# Designing a nanobody against a Bacillota DUF1858 domain-containing protein

Target sequence: MMKIIQLNNSLYDICQKHPEVISIMSELGFTHINKPGLLQTAGKVMTIEKGCKMRGIPFDMVAKTFEQHGFTLMED

Starting nanobody (both chains numbered sequentially): QVQLVESGGGVVQAGGSLRLSCAASGSIFSLLIMAWYRQAPGNVRRLVAAINPSGSSTNYEDSVRGRFTISRDNAENTVSLQMNSLKPEDTAIYYCNVLRTVLQRHLGRASWGQGTQVTVSS

Here is the predicted structure of the unmutated complex.
């Protein structure tokens, strides 16, 4: 089964559909994603790309990691 | 540049079936992730189903899983959507297109076709 992440979706929505994304983001240095309540608040207006930009993490590295975990990252 | 022509839509009663077809042009069709999208009145176009280049892996929106089947024929450059157990909420214009991915942006790009209308009456 092909697993698709639509990159224009909020981080909250992505994690609701694919809970394993939480641990993958944490591996990539987004450790604050586990802070209680943050995903349910800030995560609803955050995207993976915005998070990469804010944290200075190269998006291409993040995209390759998701692909290695079997995700297809859909652009709009 | 890839050209896409959708067909097979129509009016059907709830519980009925339709098979949509998409004719694609271009020599790189077999390299592309292909997808069906739909757009209901007043709504954005949304992904319905996708199929990888070989046809070995698929994805479905939750509301259609088990009722719709996407398939492709790389020899004929076609993508199909078999729609069973149709519901009024499936009423929409259906479009096929390439699913563009972050890591494969260099692969072919296609304009949206006119789509094919599916109307499911209760």
């Amino acid at each position: 089964m092909m697993k698709i992440i639509q990159l224009n979706n909020s981080l909250y929505d992505i994690c609701q559909k694919h809970p394993e994304v939480i641990s993958i983001m944490s591996e990539l240095g987004f450790t604050h994603i586990n802070k209680p309540g943050l995903l349910q608040t800030a995560g609803k207006v955050m995207t993976i790309e915005k998070g990469c930009k804010m944290r200075g993490i190269p998006f291409d590295m993040v995209a390759k990691t998701f692909e290695q975990h079997g995700f297809t990252l859909m652009e709009d | 540049q890839v050209q896409l022509v959708e067909s097979g839509g129509g009016v059907v009663q709830a519980g009925g079936s339709l098979r949509l077809s998409c004719a694609a042009s271009g020599s790189i069709f077999s390299l592309l992730i292909m997808a069906w999208y739909r757009q209901a009145p007043g709504n954005v176009r949304r992904l319905v189903a996708a199929i990888n280049p070989s046809g070995s892996s698929t994805n479905y929106e939750d509301s259609v899983r088990g009722r719709f089947t996407i398939s492709r024929d790389n020899a004929e450059n076609t993508v199909s959507l078999q729609m069973n157990s149709l519901k009024p909420e499936d009423t929409a214009i259906y479009y096929c297109n390439v699913l563009r991915t972050v890591l494969q942006r260099h692969l072919g790009r296609a304009s949206w076709g006119q789509g094919t209308q599916v109307t499911v009456s209760s």

Nothing here is measured in a lab: every structure and every effect is a computational prediction.

## CDR3 and the target's C-terminal strand

Q: In round 1, what does Val102Ile + Arg105Asn do to the starting nanobody?

A: The pair is predicted to be tolerated, with no clear gain. Ile102 keeps valine's backbone hydrogen bond to target Leu73 and its contacts with target Phe59, Leu73 and Glu75, and also reaches target Leu7. Asn105 gives up arginine's salt bridge to target Glu75. These changes may offset each other. The parent sequence, meaning the best design so far and the basis of each new round, stays the same.

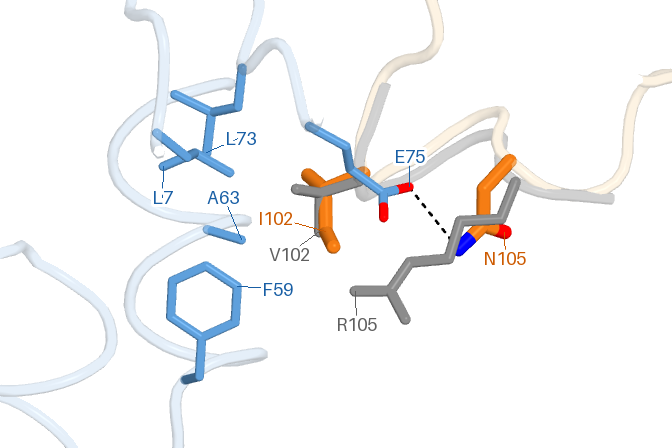
Val102Ile + Arg105Asn near target Leu7, Phe59, Leu73 and Glu75, with old side chains gray, new ones orange and target residues blue. Each close-up shows one of several predicted models, with close polar atoms joined by dashes; the text follows the consensus of the predictions, so the two can differ.

Q: Round 2 tries Thr101Phe + Val102Met. How does it fare?

A: It is predicted to diminish binding sharply and is dropped. Phe101 rests against target Thr72 as threonine does. Met102 keeps the backbone bond to target Leu73 but trades contact with target Glu75 for Ala63. Both swaps remove a β-branched residue, a type that favors an extended backbone, though the contacts alone do not explain so large a loss.

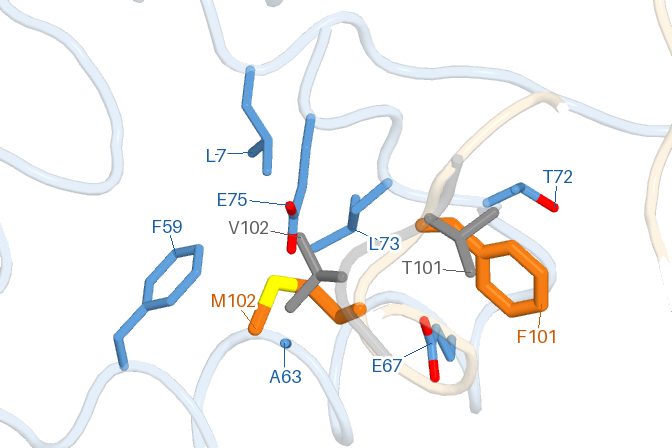
Thr101Phe + Val102Met beside target Phe59, Ala63, Thr72, Leu73 and Glu75.

## CDR2, CDR3 and the target's two ends

Q: What follows from Thr58Glu + Asn59Arg in round 3?

A: The design is predicted to bind far worse, so the parent sequence stands. In the parent, Thr58 and Asn59 both hydrogen-bond to the backbone of target Met2, and Asn59 lies against target Met2 and Ile4. The variant cannot be placed reliably on the target. Long, charged side chains may suit this close backbone pairing poorly.

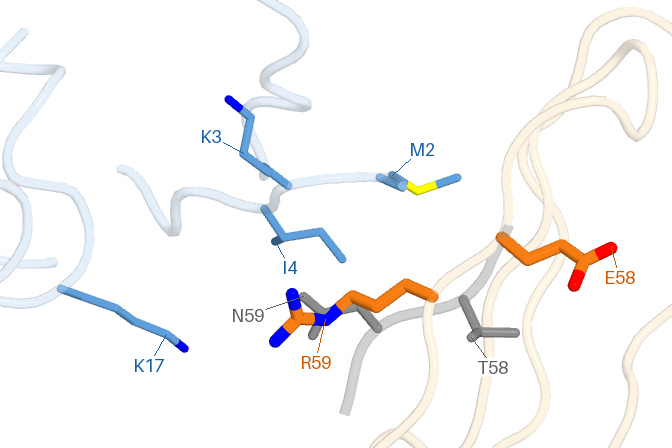
Thr58Glu + Asn59Arg with target Met2, Lys3, Ile4 and Lys17.

Q: Round 4 brings Ile51Val + Arg100Lys. What is the effect?

A: These swaps are predicted to boost binding, and both enter the parent sequence. Binder position 51 only grazes target Met2 before and after. Lys100 keeps the backbone hydrogen bond to target Glu75, but leans against that residue where arginine forms a salt bridge. That salt bridge therefore seems dispensable, although neither swap can be credited alone.

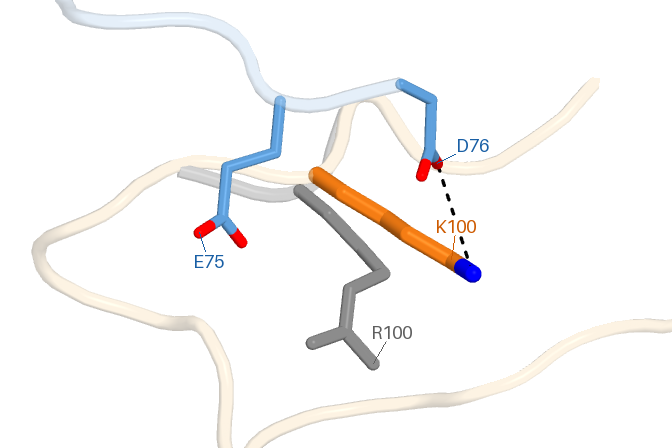
Arg100Lys beside target Glu75 and Asp76.

Q: How does Asn52Asp + Pro53Ala + Ser56Asp perform in round 5?

A: The trio is predicted to be advantageous and is carried forward. Asp52, like asparagine, just brushes target Met2, position 53 still has no lasting contact, and Asp56 gains a faint touch on target Met1. Added negative charge might suit the target's amino terminus, or losing proline might relax the loop, but the contacts offer no clear cause.

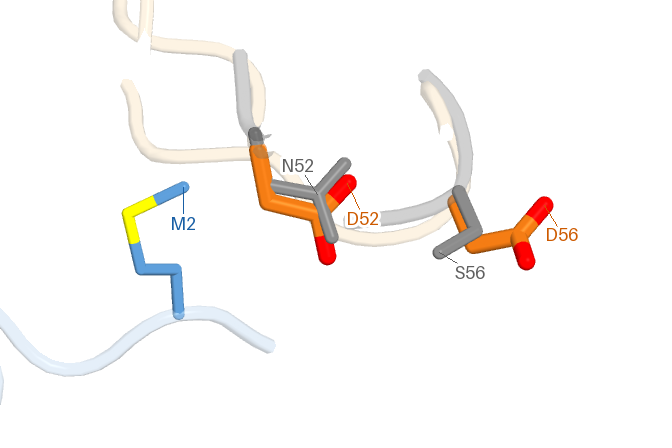
Asn52Asp + Ser56Asp near target Met2.

Q: What happens with Ser57Tyr + Arg105Lys in round 6?

A: This variant is predicted to bind worse and is set aside. Ser57 hydrogen-bonds to the backbone of target Met2, whereas tyrosine lies against target Met1 instead. Lys105 keeps a positive charge but not arginine's salt bridge to target Glu75. Either lost polar link could contribute, though round 1 suggests that this bridge can sometimes be spared.

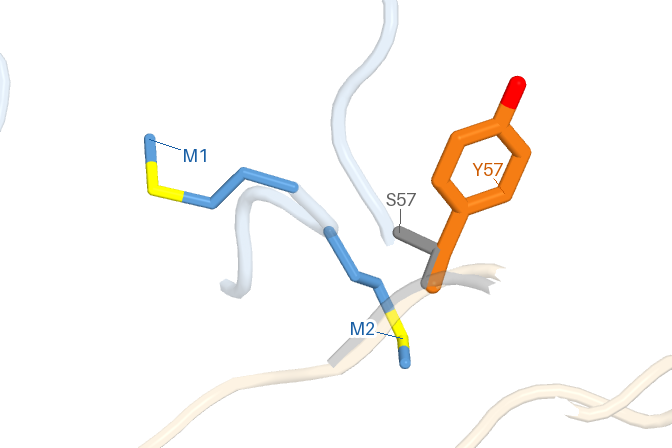
Ser57Tyr beside target Met1 and Met2.

Q: Round 7 pairs Ser57Gly + Val102Leu. Where does that lead?

A: The combination is predicted to be damaging, and neither swap is kept. Gly57 loses serine's hydrogen bond to target Met2. Leu102 preserves valine's contacts with target Phe59, Leu73 and Glu75, and binder Arg109 gains a salt bridge to target Asp76. The missing serine hydroxyl is a plausible cause, but leucine's different shape may also matter.

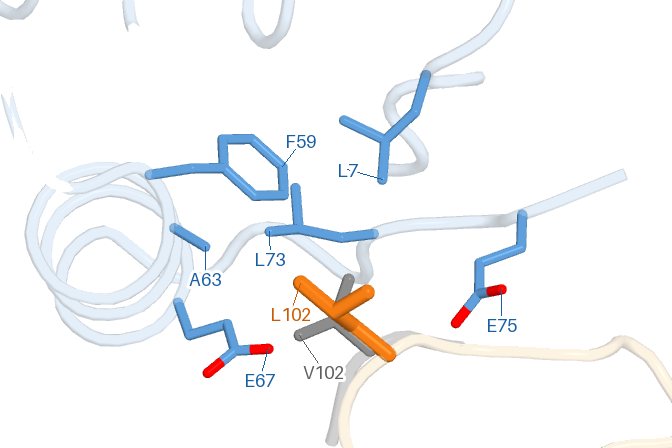
Val102Leu among target Leu7, Phe59, Leu73 and Glu75.

Q: What comes of Ala50Gly + Thr101Pro in round 8?

A: The swaps are predicted to diminish binding greatly and are discarded. Gly50 loses most of alanine's contact with target Met2. Pro101 still meets target Thr72, but binder Lys100 loses its backbone bond to target Glu75, and binder Tyr37 parts from target Met74. New contacts from binder Val102 to target Leu7 and binder Leu103 to target Ala63 do not compensate. Proline restricts the backbone and may distort the pairing between the chains.

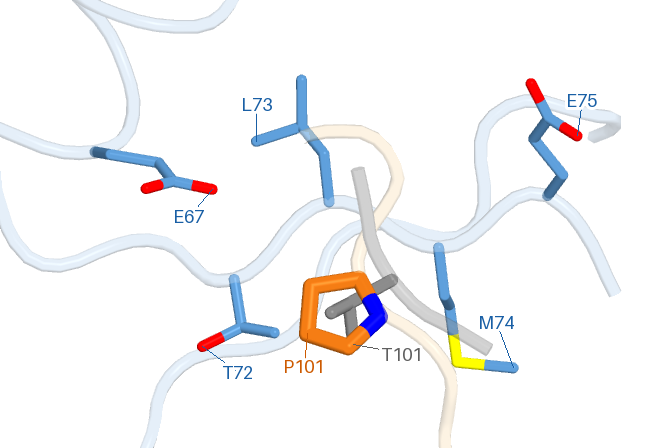
Thr101Pro alongside target Thr72, Leu73, Met74 and Glu75.

Q: In round 9, how does the binder respond to Thr58Lys + Leu99Gln + Thr101Ser?

A: It is predicted to bind much worse, leaving the parent sequence unchanged. In the parent, Thr58 pairs with the backbone of target Met2, Leu99 covers target Met74, and Thr101 meets target Thr72. No dependable bound arrangement emerges for the variant. Changing both contact regions together, including putting a polar amide in place of a nonpolar leucine, may leave too little to hold it.

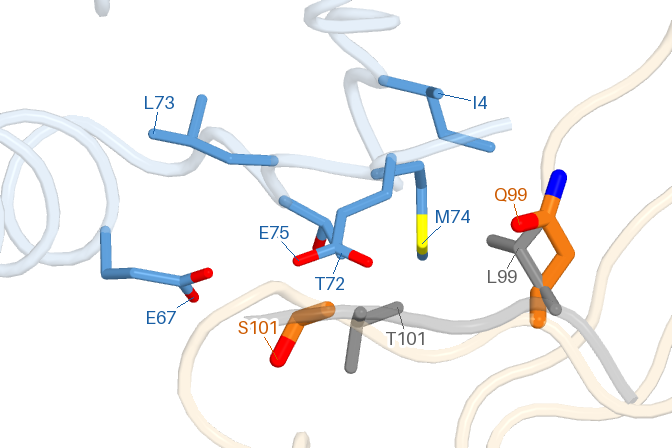
Leu99Gln + Thr101Ser with target Ile4, Thr72, Leu73 and Met74.

Q: Round 10 makes Ser57Ala + Lys100Asn + Leu103Ile. What is the result?

A: Together they are predicted to diminish binding, so none is retained. Ala57 touches target Met2 but lacks serine's hydrogen bond. Asn100 keeps the backbone bond to target Glu75 and adds a hydrogen bond to target Asp76. Ile103 presses on target Glu67, which leucine only skims in this parent. Extra contacts need not mean a better design, and the lost serine bond is again a suspect.

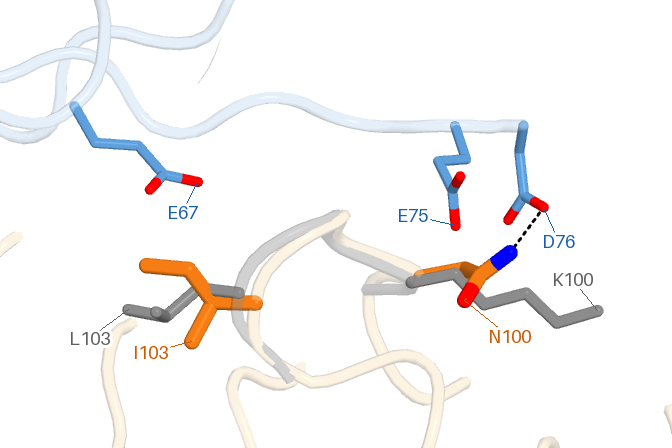
Lys100Asn + Leu103Ile near target Glu67, Glu75 and Asp76.

## CDR1, CDR3 and the target's helical flank

Q: What does Ile28Ser + Leu103Ala do in round 11?

A: The pair is predicted to boost binding and joins the parent sequence. Binder position 28 has no lasting target contact in either form, and Ala103, like leucine, only skims target Glu67. Elsewhere, binder Arg105 gains a salt bridge to target Asp60. A smaller residue at 103 may let the loop settle toward that helix, though a contribution from Ser28 cannot be excluded.

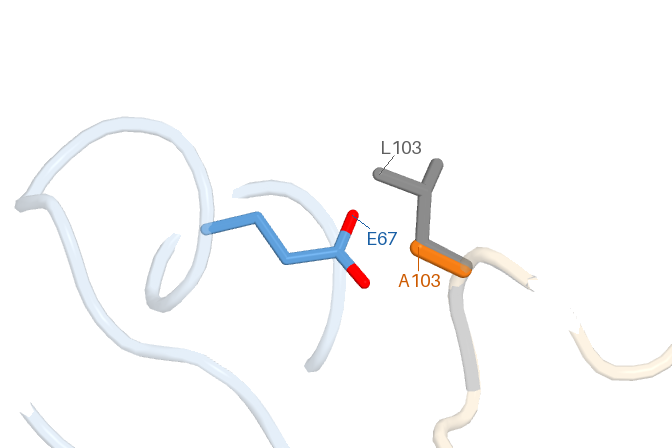
Leu103Ala beside target Glu67.

Q: Round 12 introduces His106Glu + Ala110Gly. How does it compare?

A: Binding is predicted to stay about the same, and the parent sequence is kept. Neither binder position engages the target consistently before or after, which probably explains why an added charge and a lost methyl group matter little.

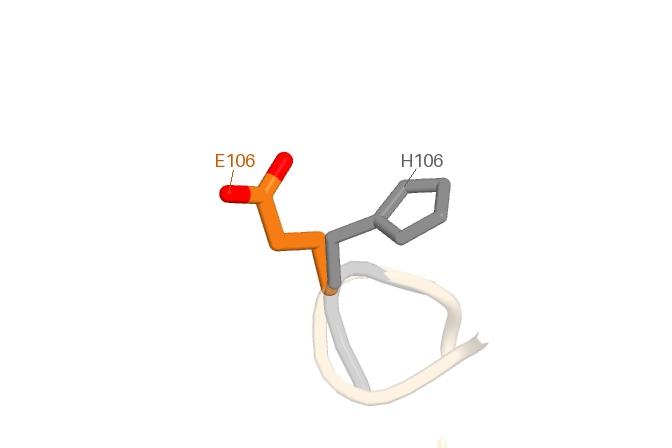
His106Glu, with no target residue near enough to draw.

Q: How does Ile33Pro + Arg105Ser turn out in round 13?

A: It is predicted to be damaging and is not adopted. Ile33 rests on target Met2, a nonpolar contact that proline does not maintain. Ser105, short and uncharged, loses the salt bridge to target Asp60 and merely brushes target Glu75. A new hydrogen bond from binder Arg109 to the backbone of target Asp76 apparently cannot offset these losses.

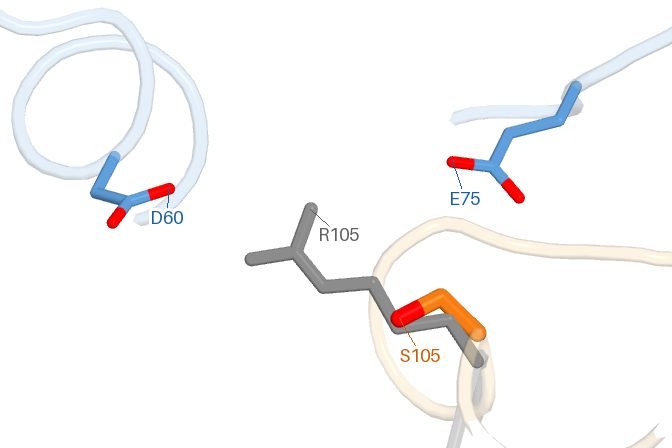
Arg105Ser with target Asp60 and Glu75.

Q: What is the effect of Gly108Ser + Ala110Gly in round 14?

A: The swaps are predicted to be tolerated but bring no advantage, so they are left behind. Old and new residues alike make no sustained contact with the target, suggesting that this stretch of CDR3 has some freedom.

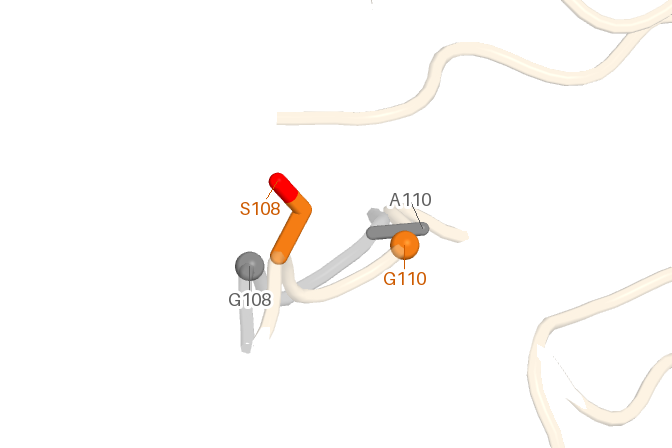
Gly108Ser + Ala110Gly, with no target residue close enough to show.

Q: Round 15 combines Thr101Asn + Ala103His + Arg105Asn. What happens?

A: The set is predicted to be severely damaging and is rejected. Asn101 only grazes target Thr72 and Leu73, where threonine sits firmly against Thr72. Asn105 forfeits the salt bridge to target Asp60. His103 gains closer contact and a hydrogen bond with target Glu67, but the neighboring losses, or its own bulk, seem to outweigh that.

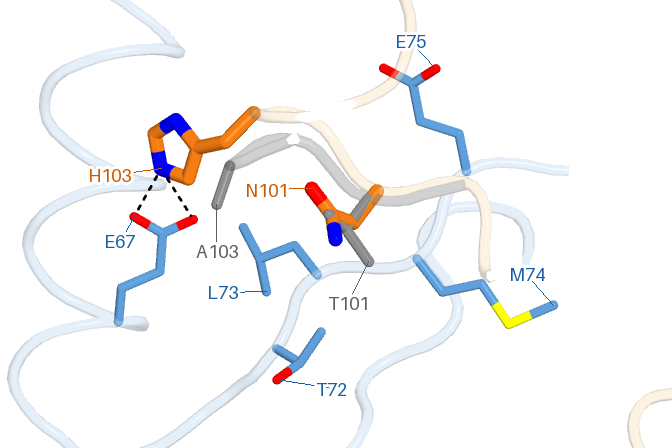
Thr101Asn + Ala103His near target Glu67, Thr72 and Leu73.

Q: In round 16, what does His106Glu + Gly108Ser change?

A: The pair is predicted to be neutral, and the parent sequence stays. Neither binder position holds a lasting target contact in either form, in keeping with rounds 12 and 14.

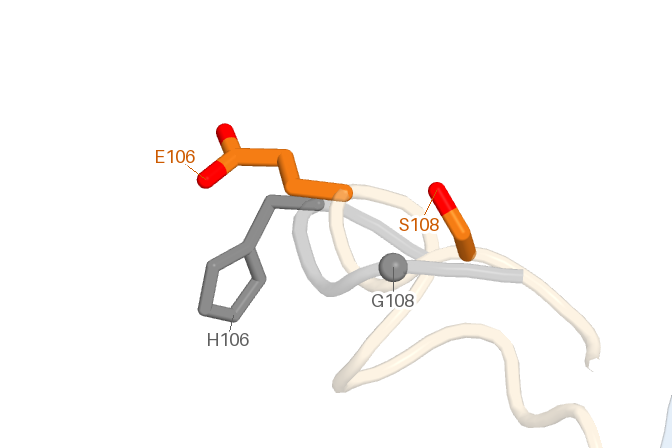
His106Glu + Gly108Ser, with no target residue within drawing range.

## The whole interface

The best design is the parent sequence from round 11, carrying Ile28Ser + Ile51Val + Asn52Asp + Pro53Ala + Ser56Asp + Arg100Lys + Leu103Ala. It is predicted to bind far better than the starting nanobody, and its interface is modelled with confidence.

Final sequence: QVQLVESGGGVVQAGGSLRLSCAASGSSFSLLIMAWYRQAPGNVRRLVAAVDASGDSTNYEDSVRGRFTISRDNAENTVSLQMNSLKPEDTAIYYCNVLKTVAQRHLGRASWGQGTQVTVSS

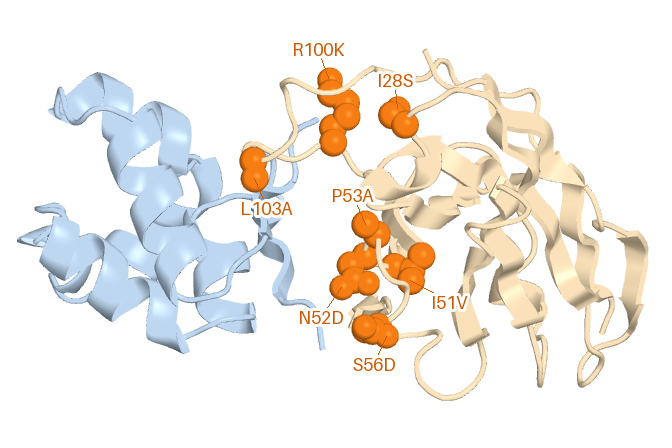
The final complex, with the target pale blue, the binder pale orange and side chains that differ from the start as orange spheres.

The predictions favor a binder that pairs its backbone with both ends of the target. Because every round combines swaps, the preferences at individual positions are inferences.

At the target's amino end, they favor binder Ser57, Thr58 and Asn59, compact polar residues that hydrogen-bond to the backbone of target Met2. Nonpolar binder Ile33 rests on the same methionine, and acidic binder Asp62 pairs with target Lys17.

At the other end, binder Tyr37, Leu47 and Leu99 supply hydrophobic surface for target Met74. Binder Lys100 and Val102 make backbone bonds to target Glu75 and Leu73, respectively, with Thr101 between them against target Thr72. The predictions favor a β-branched hydrophobic residue at binder position 102, a small one at 103, and arginine at 105 to reach target Asp60. Binder positions 106, 108 and 110 accept the swaps tried.

The predictions argue most strongly against replacing binder Thr58 or Thr101, since every design that does so is predicted to bind far worse. They also disfavor giving up the hydrogen bond of binder Ser57, even when new contacts appear elsewhere.